The target was a DUF2945 domain-containing protein from an unclassified Pseudomonas. Its site consisted mostly of strands and loops, and mixed exposed hydrophobic side chains with basic ones. The binder was a nanobody, numbered here sequentially along its chain. All binding outcomes were predicted from models of the target–binder complex, and neither structures nor outcomes were measured.

Target sequence: MAHAFKVGDHVRWNSDVGHVVGVVTKVHIKDTEFMGRHRPASKDAPQYEVKSDKTGHLALHKEEALEKVRA

Starting nanobody: QVQLQESGGGLVAAGGSLRLSCAASGNVSRILIMGWYRQAPGKERELVASIDSDGDTVYADSVKGRFTISRDNAKNTVYLAMASLKPEDTAVYYCAAAYDLDYSGDDDDPDFEEYWGQGTQVTVSS

Backbone model:
Amino acid sequence: MAHAFKVGDHVRWNSDVGHVVGVVTKVHIKDTEFMGRHRPASKDAPQYEVKSDKTGHLALHKEEALEKVRA
Amino acid sequence: QVQLQESGGGLVAAGGSLRLSCAASGNVSRILIMGWYRQAPGKERELVASIDSDGDTVYADSVKGRFTISRDNAKNTVYLAMASLKPEDTAVYYCAAAYDLDYSGDDDDPDFEEYWGQGTQVTVSS
Repeated sequence: MAHAFKVGDHVRWNSDVGHVVGVVTKVHIKDTEFMGRHRPASKDAPQYEVKSDKTGHLALHKEEALEKVRA
Repeated sequence: QVQLQESGGGLVAAGGSLRLSCAASGNVSRILIMGWYRQAPGKERELVASIDSDGDTVYADSVKGRFTISRDNAKNTVYLAMASLKPEDTAVYYCAAAYDLDYSGDDDDPDFEEYWGQGTQVTVSS
């Protein structure tokens, strides 16, 4: 099965203020890093960078934290 | 959610010192790690230093021995003490934080939200 999400997909995730909607901005299929800390990623377990529609904040999520939102 | 406010930037002669501050407010108990990035004109943003809740630090090689990151837990403030400044240190410095989103309780690589300050200019004249 291909990746569940691709750049440009509209998605929903949970935050401490409830459900947040936004867009996938990057898919990491190789290990990545934020603030000098290792973040594992692979084709089978990608990490998704997403941007909130409301705030513009970026978040990094595993696939299971995201749901696709129909346009 | 949190807010990050930088201060302490400015113009300084080469060889001089500055101390940047980043004060966090809001739900600060969720912050996993705080630190500083910088971006010079025409260059990619790069990590300068970070400090996690255990006090563990990471530094870019270009600043080791000159810059020191520290944290005041009572004030929820992170400091970057910059010494022996060089013109190449000229950049906009951004405070950044990884904010725990705690969906699964997995402690290896939690999902997180990126928070960024508005940036503070540091200019080092020769």

In the starting model, the nanobody's CDR1, CDR2 and framework gathered around target Phe34, Met35 and Arg37. Its long CDR3 ran along the target strand from His57 to Lys62 and also reached Arg39 and the stretch from Asn14 to Asp16. All mutations were made in the nanobody, each time on the running best.

The first design combined Ile33Phe in CDR1 with Ala96Val in CDR3, and predicted binding was stronger. Ile33 had packed against target Met35 and Arg37, and Ala96 against Met35. Both replacements kept those contacts and also reached target Phe34, although nanobody Trp116 lost touch with it. The larger nonpolar side chains probably filled the space around this hydrophobic patch better, but their contributions could not be separated. Both were carried forward.

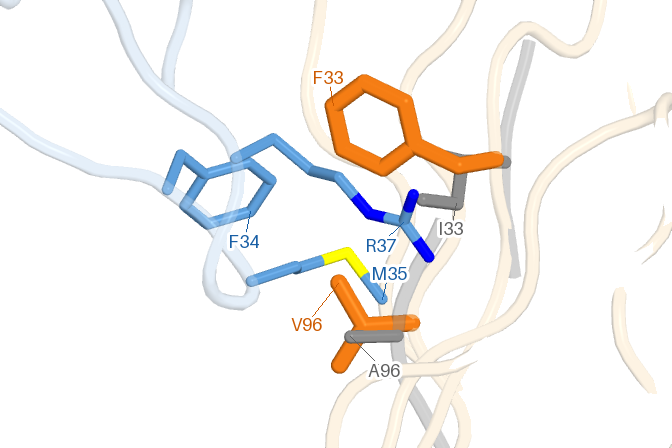
Ile33Phe and Ala96Val beside target Phe34, Met35 and Arg37, with old side chains in gray, new ones in orange and target residues in blue. These views use one predicted model apiece and draw its polar contacts as dashes; the text goes by what most predictions agree on, which may be fewer bonds.

Val96Leu with Asp109Val, both in CDR3, left predicted binding about the same. Leucine touched target Phe34 and Met35 just as valine had. At position 109, valine gave up a salt bridge to target Lys62 and hydrogen bonds to Gln47 and Arg39, while packing against Arg39 and Pro40. The polar contacts may have been dispensable, or offset by the packing. The running best was unchanged.

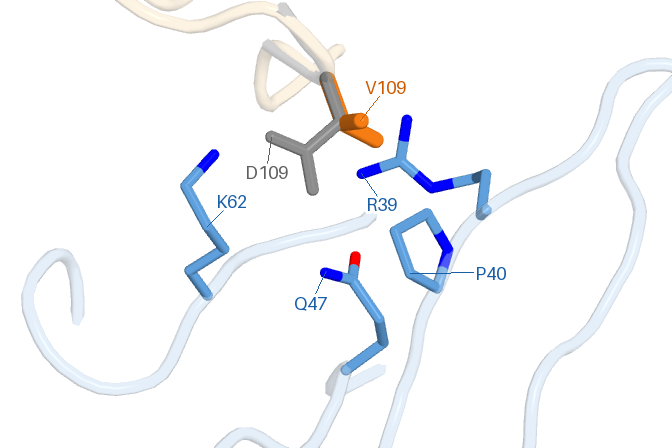
Asp109Val with target Arg39, Pro40, Gln47 and Lys62.

A design carrying Thr57Gln in CDR2 and Asp111Leu in CDR3 was predicted to bind much more weakly, and it was set aside. No reliable complex emerged. Thr57 had only grazed target Arg37, whereas Asp111 had formed hydrogen bonds to His61 and the Lys62 backbone, plus a salt bridge to Lys62. Leucine's side chain can form none of these, making it the likelier cause.

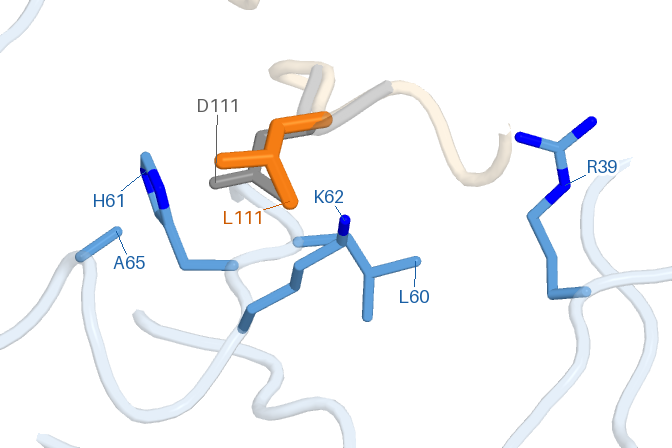
Asp111Leu with target Arg39, Leu60, His61, Lys62 and Ala65.

The CDR3 mutations Pro110Leu and Glu114Ile were together expected to help. Leu110 kept proline's backbone hydrogen bond to target Arg39 and added packing against Arg39, Pro40 and Lys62. Glu114 had lain against target Phe34 and Leu58, close to the like charge of Glu49. Isoleucine removed that charge, preserved the backbone pairing with Leu58 and extended the packing to Leu60. Nearby, nanobody Asp106 and Asp108 took over from Asp107 in pairing with target Lys62, and Asp109 lost most of its contacts. Either mutation could have supplied the gain, and the pair became part of the running best.

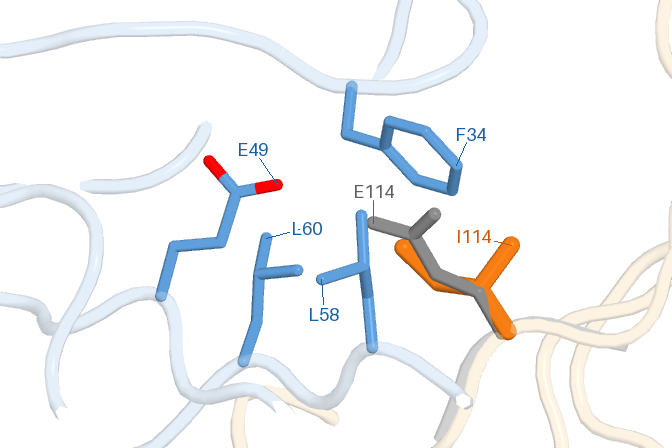
Glu114Ile with target Phe34, Glu49, Leu58 and Leu60.

Asp108Ser, in CDR3, made essentially no difference to predicted binding and was not kept. Aspartate had packed against target Lys62 and formed a salt bridge with it, while serine hardly reached it. That bridge was probably redundant, since nanobody Asp106 and Asp111 paired with the same lysine.

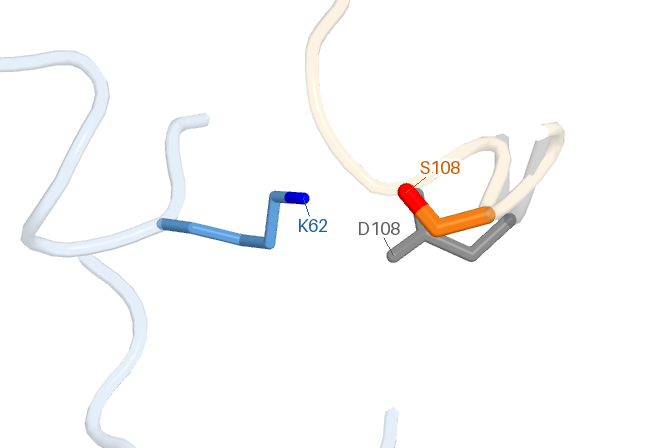
Asp108Ser with target Lys62.

With Gly35Leu in CDR1 and Ser50Tyr in CDR2, predicted binding was far weaker. Gly35 had sat at the edge of contact with target Met35, and Ser50 had packed against that residue while hydrogen bonding to its backbone and to Arg37. The mutant could not be placed on the target with confidence and was dropped. Either bulky replacement may have crowded the space that received the methionine.

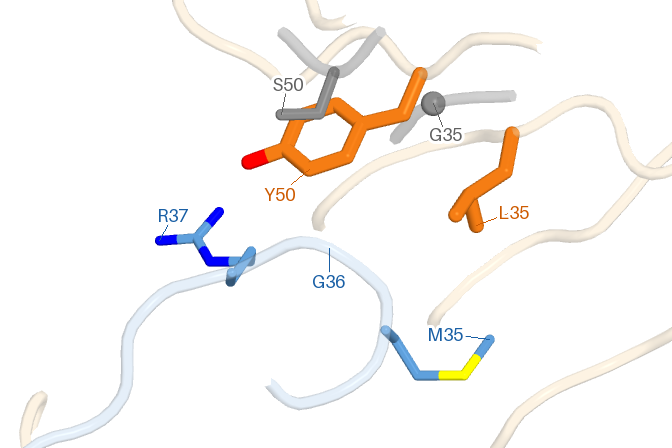
Ser50Tyr and Gly35Leu with target Met35, Gly36 and Arg37.

Asn27Phe in CDR1, paired with Asp111His in CDR3, was expected to hurt severely. The model settled on no dependable binding position, and neither mutation was retained. Asn27 had made no consistent contact with the target, so suspicion again fell on position 111. Histidine can hydrogen bond, but it is larger than aspartate and lacks the negative charge that complemented target Lys62.

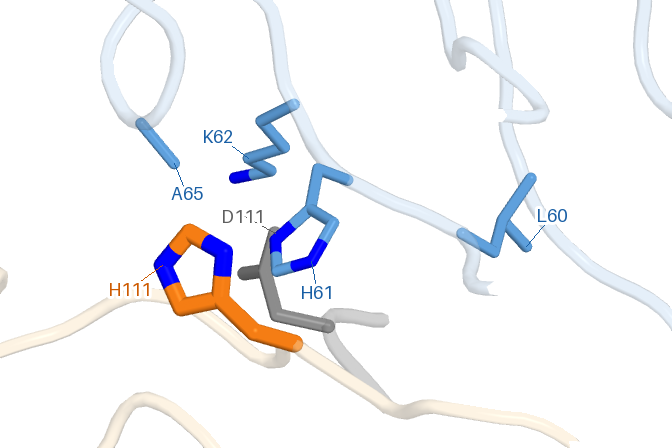
Asp111His with target Leu60, His61, Lys62 and Ala65.

The design with Val58Trp in CDR2 and Leu110Val in CDR3 was predicted to bind more weakly. Tryptophan rested on target Gly36, as valine had, and found no new partner. Val110 kept the backbone hydrogen bond to target Arg39 and contact with Lys62, but traded packing on Arg39 and Pro40 for Gln47. The shorter side chain may have covered this surface less well, though a cost from tryptophan could not be excluded. The running best stood.

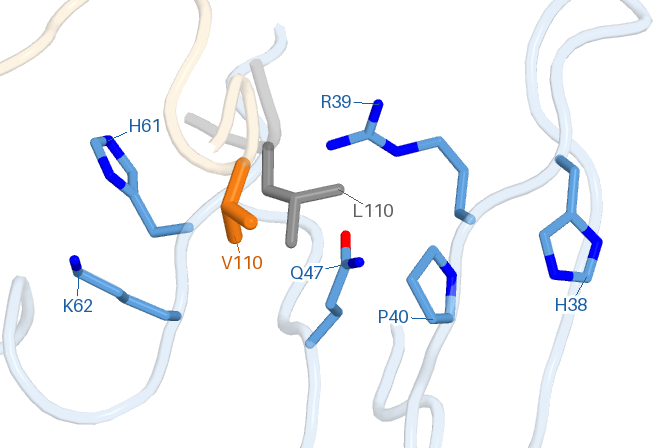
Leu110Val with target His38, Arg39, Pro40, Gln47, His61 and Lys62.

Gly35Arg alone made predicted binding much weaker and was discarded. Glycine had only brushed target Met35, yet with arginine in its place no credible complex was obtained. Together with the earlier leucine design, this suggested that glycine mattered for the room it left. Arginine would also have put a positive charge beside a hydrophobic patch.

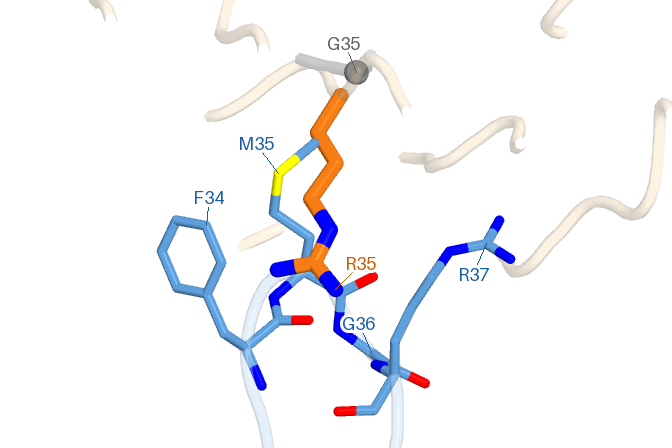
Gly35Arg, laid onto the earlier design's pose, with target Phe34, Met35, Gly36 and Arg37.

Ser50Val in CDR2 and Glu113Tyr in CDR3 were jointly expected to hurt a great deal, and were not carried forward. Valine removed the hydroxyl available for hydrogen bonding near target Met35 and Arg37. Tyrosine placed a large ring where glutamate had packed against and hydrogen bonded to target His57. The binding geometry became uncertain, and either loss could have been responsible.

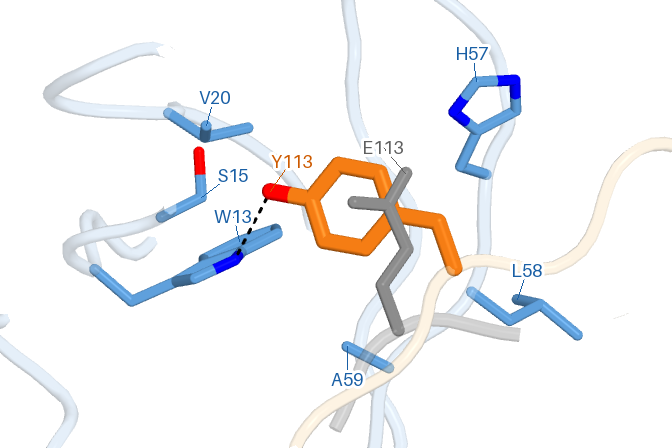
Glu113Tyr with target Trp13, Ser15, Val20, His57, Leu58 and Ala59.

For Tyr99Arg with Asp109Ser, both in CDR3, predicted binding was weaker. Arginine still packed against target Asp16 and replaced tyrosine's hydrogen bond to it with a salt bridge. Position 109, already marginal, lost any steady contact. Elsewhere, nanobody Asp102 gained a salt bridge to target Lys62, while Asp52 lost its packing and salt bridge with Arg37. That loss may have outweighed the new charge pairs, and the running best was retained.

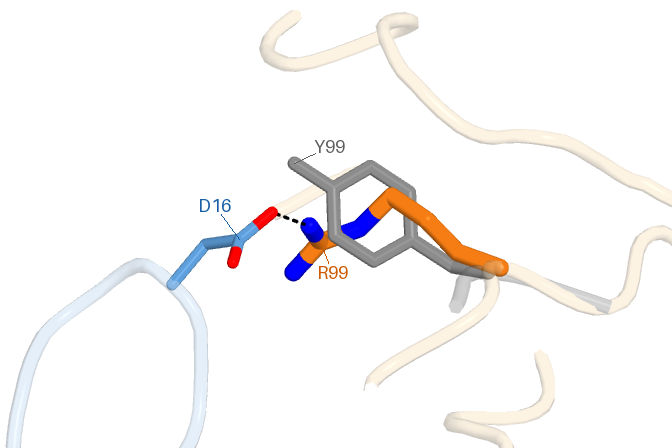
Tyr99Arg with target Asp16.

The combination of Asp52Trp in CDR2 and Asp108Leu in CDR3 was predicted to bind far more weakly and went no further. Tryptophan still lay against target Arg37 but could not form aspartate's salt bridge, and nanobody Phe33 and Ser50 also lost their hold on that arginine. Leu108 gave up the bridge to target Lys62. Because serine had been tolerated at position 108, disruption around Arg37 was the more plausible explanation.

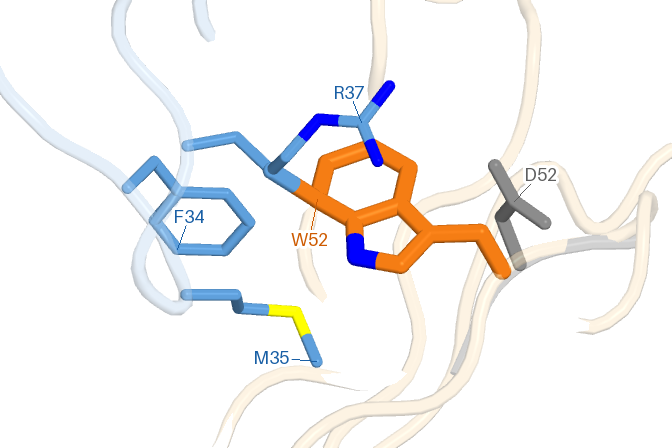
Asp52Trp with target Phe34, Met35 and Arg37.

The single CDR3 mutation Phe112Tyr was predicted to bind more tightly. Phenylalanine had packed against target Phe34, Arg39 and Leu60, with its backbone paired to Leu60. Tyrosine preserved that pairing and the packing on Phe34 and Leu60, and exchanged packing on Arg39 for a hydrogen bond. Nanobody Tyr37, Val96 and Trp116 also gained contact with target Phe34, although Asp56 lost a salt bridge to Arg37. The hydroxyl seemed well suited to the boundary between hydrophobic and charged surface, and this design became the running best.

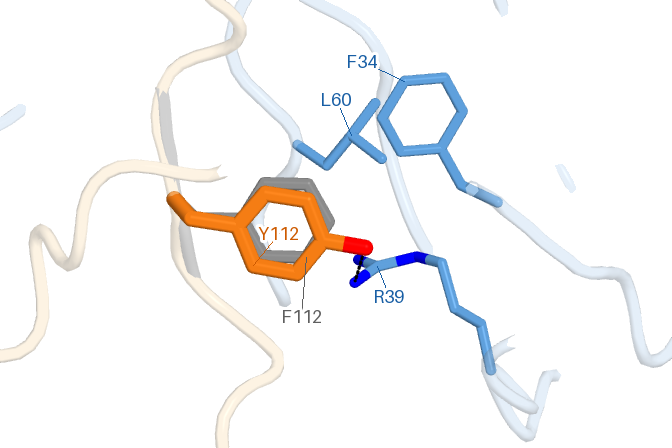
Phe112Tyr with target Phe34, Arg39 and Leu60.

Ala97Ser together with Ile114Val, both in CDR3, was expected to hurt. Position 97 lost a faint contact with target Met35. Valine retained the interactions with target Phe34 and Leu58 but no longer reached Leu60, and nanobody Tyr37, Val96 and Trp116 lost their packing on Phe34. A looser hydrophobic cluster probably outweighed the polar contacts regained at target Arg37. Neither mutation was adopted.

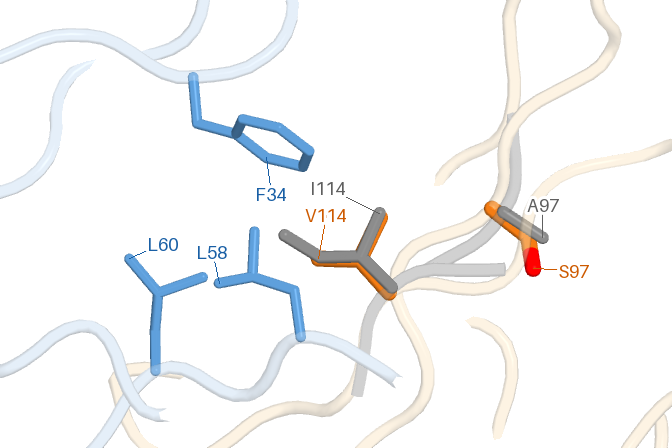
Ile114Val and Ala97Ser with target Phe34, Leu58 and Leu60.

Predicted binding was weaker for Met34Tyr in CDR1 with Leu110Tyr in CDR3, so the running best remained. The mutated residues' own contacts did not explain this: position 34 still only skimmed target Met35, and Tyr110 met Arg39, Pro40 and Lys62 as leucine had. The effect may have been indirect, since nanobody Tyr37 and Val96 lost packing on target Phe34, and Tyr37 lost its hydrogen bond to the Met35 backbone.

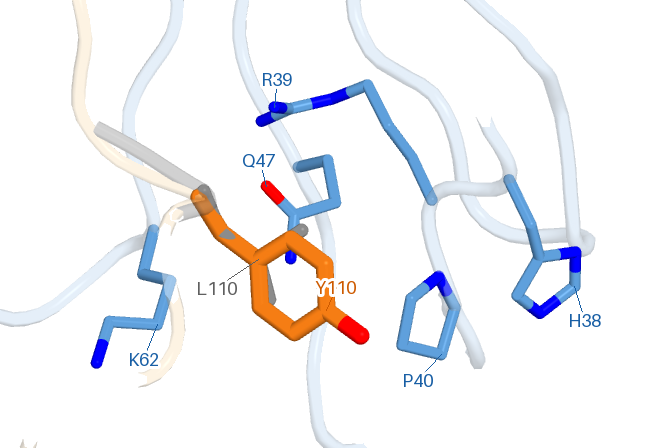
Leu110Tyr with target His38, Arg39, Pro40, Gln47 and Lys62.

Tyr112Asp gave a design predicted to bind much more weakly, and tyrosine was kept. No trustworthy complex was found. Although aspartate might in principle have paired with target Arg39, it removed the ring that lay against Phe34 and Leu60 and probably left a short, charged side chain in hydrophobic surroundings.

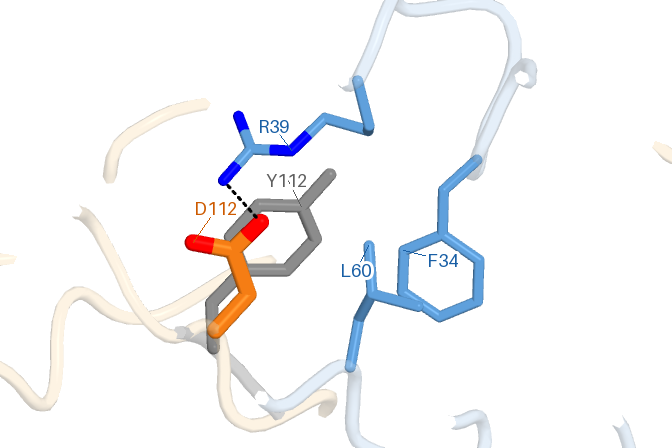
Tyr112Asp with target Phe34, Arg39 and Leu60.

Tyr99Phe with Tyr112Ser, both in CDR3, was expected to hurt badly and was not taken up. The mutant had no well-defined position on the target. Phenylalanine lacked the hydroxyl that could hydrogen bond to target Asp16, while serine kept a hydroxyl at position 112 but lacked the ring. Given the aspartate result, losing that ring was the likelier cause, though position 99 may have contributed.

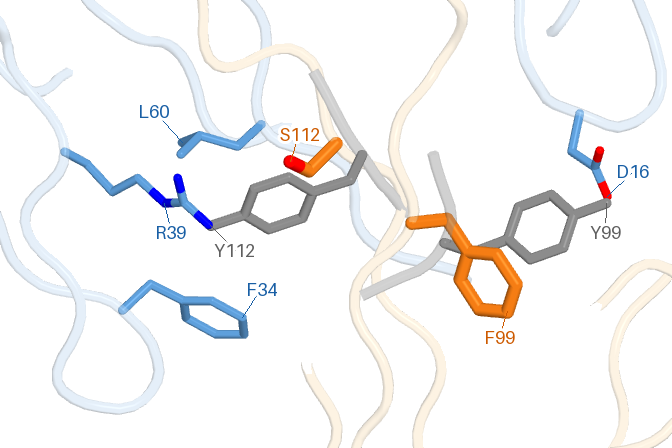
Tyr112Ser and Tyr99Phe with target Asp16, Phe34, Arg39 and Leu60.

The best design overall carried Ile33Phe, Ala96Val, Pro110Leu, Phe112Tyr and Glu114Ile. It was predicted to bind far more tightly than the starting nanobody, and its interface was modeled with confidence.

Final nanobody: QVQLQESGGGLVAAGGSLRLSCAASGNVSRILFMGWYRQAPGKERELVASIDSDGDTVYADSVKGRFTISRDNAKNTVYLAMASLKPEDTAVYYCVAAYDLDYSGDDDDLDYEIYWGQGTQVTVSS

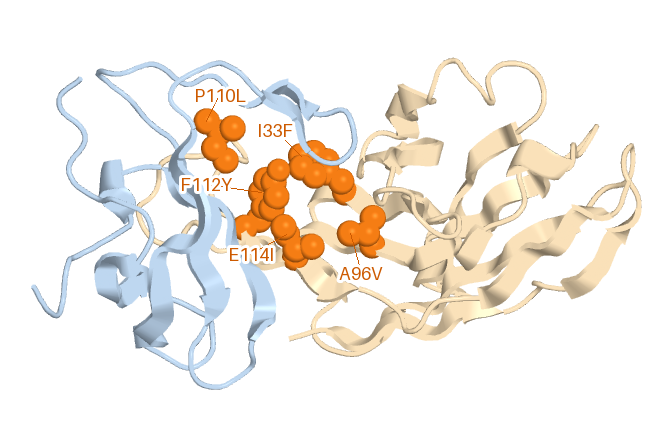
The whole final complex, with the target in pale blue, the nanobody in pale orange and side chains that differ from the start as orange spheres.

Taken together, the predictions favored close hydrophobic packing around target Phe34, Met35, Leu58 and Leu60, with CDR3 paired backbone to backbone along the target strand. The clearest preferences, each supported by a single mutation, were an aromatic ring at nanobody position 112, ideally tyrosine to hydrogen bond with target Arg39, and glycine at position 35, apparently to leave room for target Met35. Paired mutations supported phenylalanine at 33, a medium aliphatic side chain at 96, isoleucine at 114 and leucine at 110, the last covering target Arg39, Pro40 and Lys62.

Around this core, the predictions favored keeping the nanobody's polar partners, again on evidence from paired mutations: Asp111 for target His61 and Lys62, Asp52 and a small Ser50 for Arg37, and less certainly Tyr99 for Asp16 and Glu113 for His57. Positions 108 and 109 appeared more tolerant. The changes to avoid were bulk at positions 35, 50 and 52, loss of the negative charge at 111, shorter side chains at 110 and 114, and a small polar or charged residue in place of the ring at 112.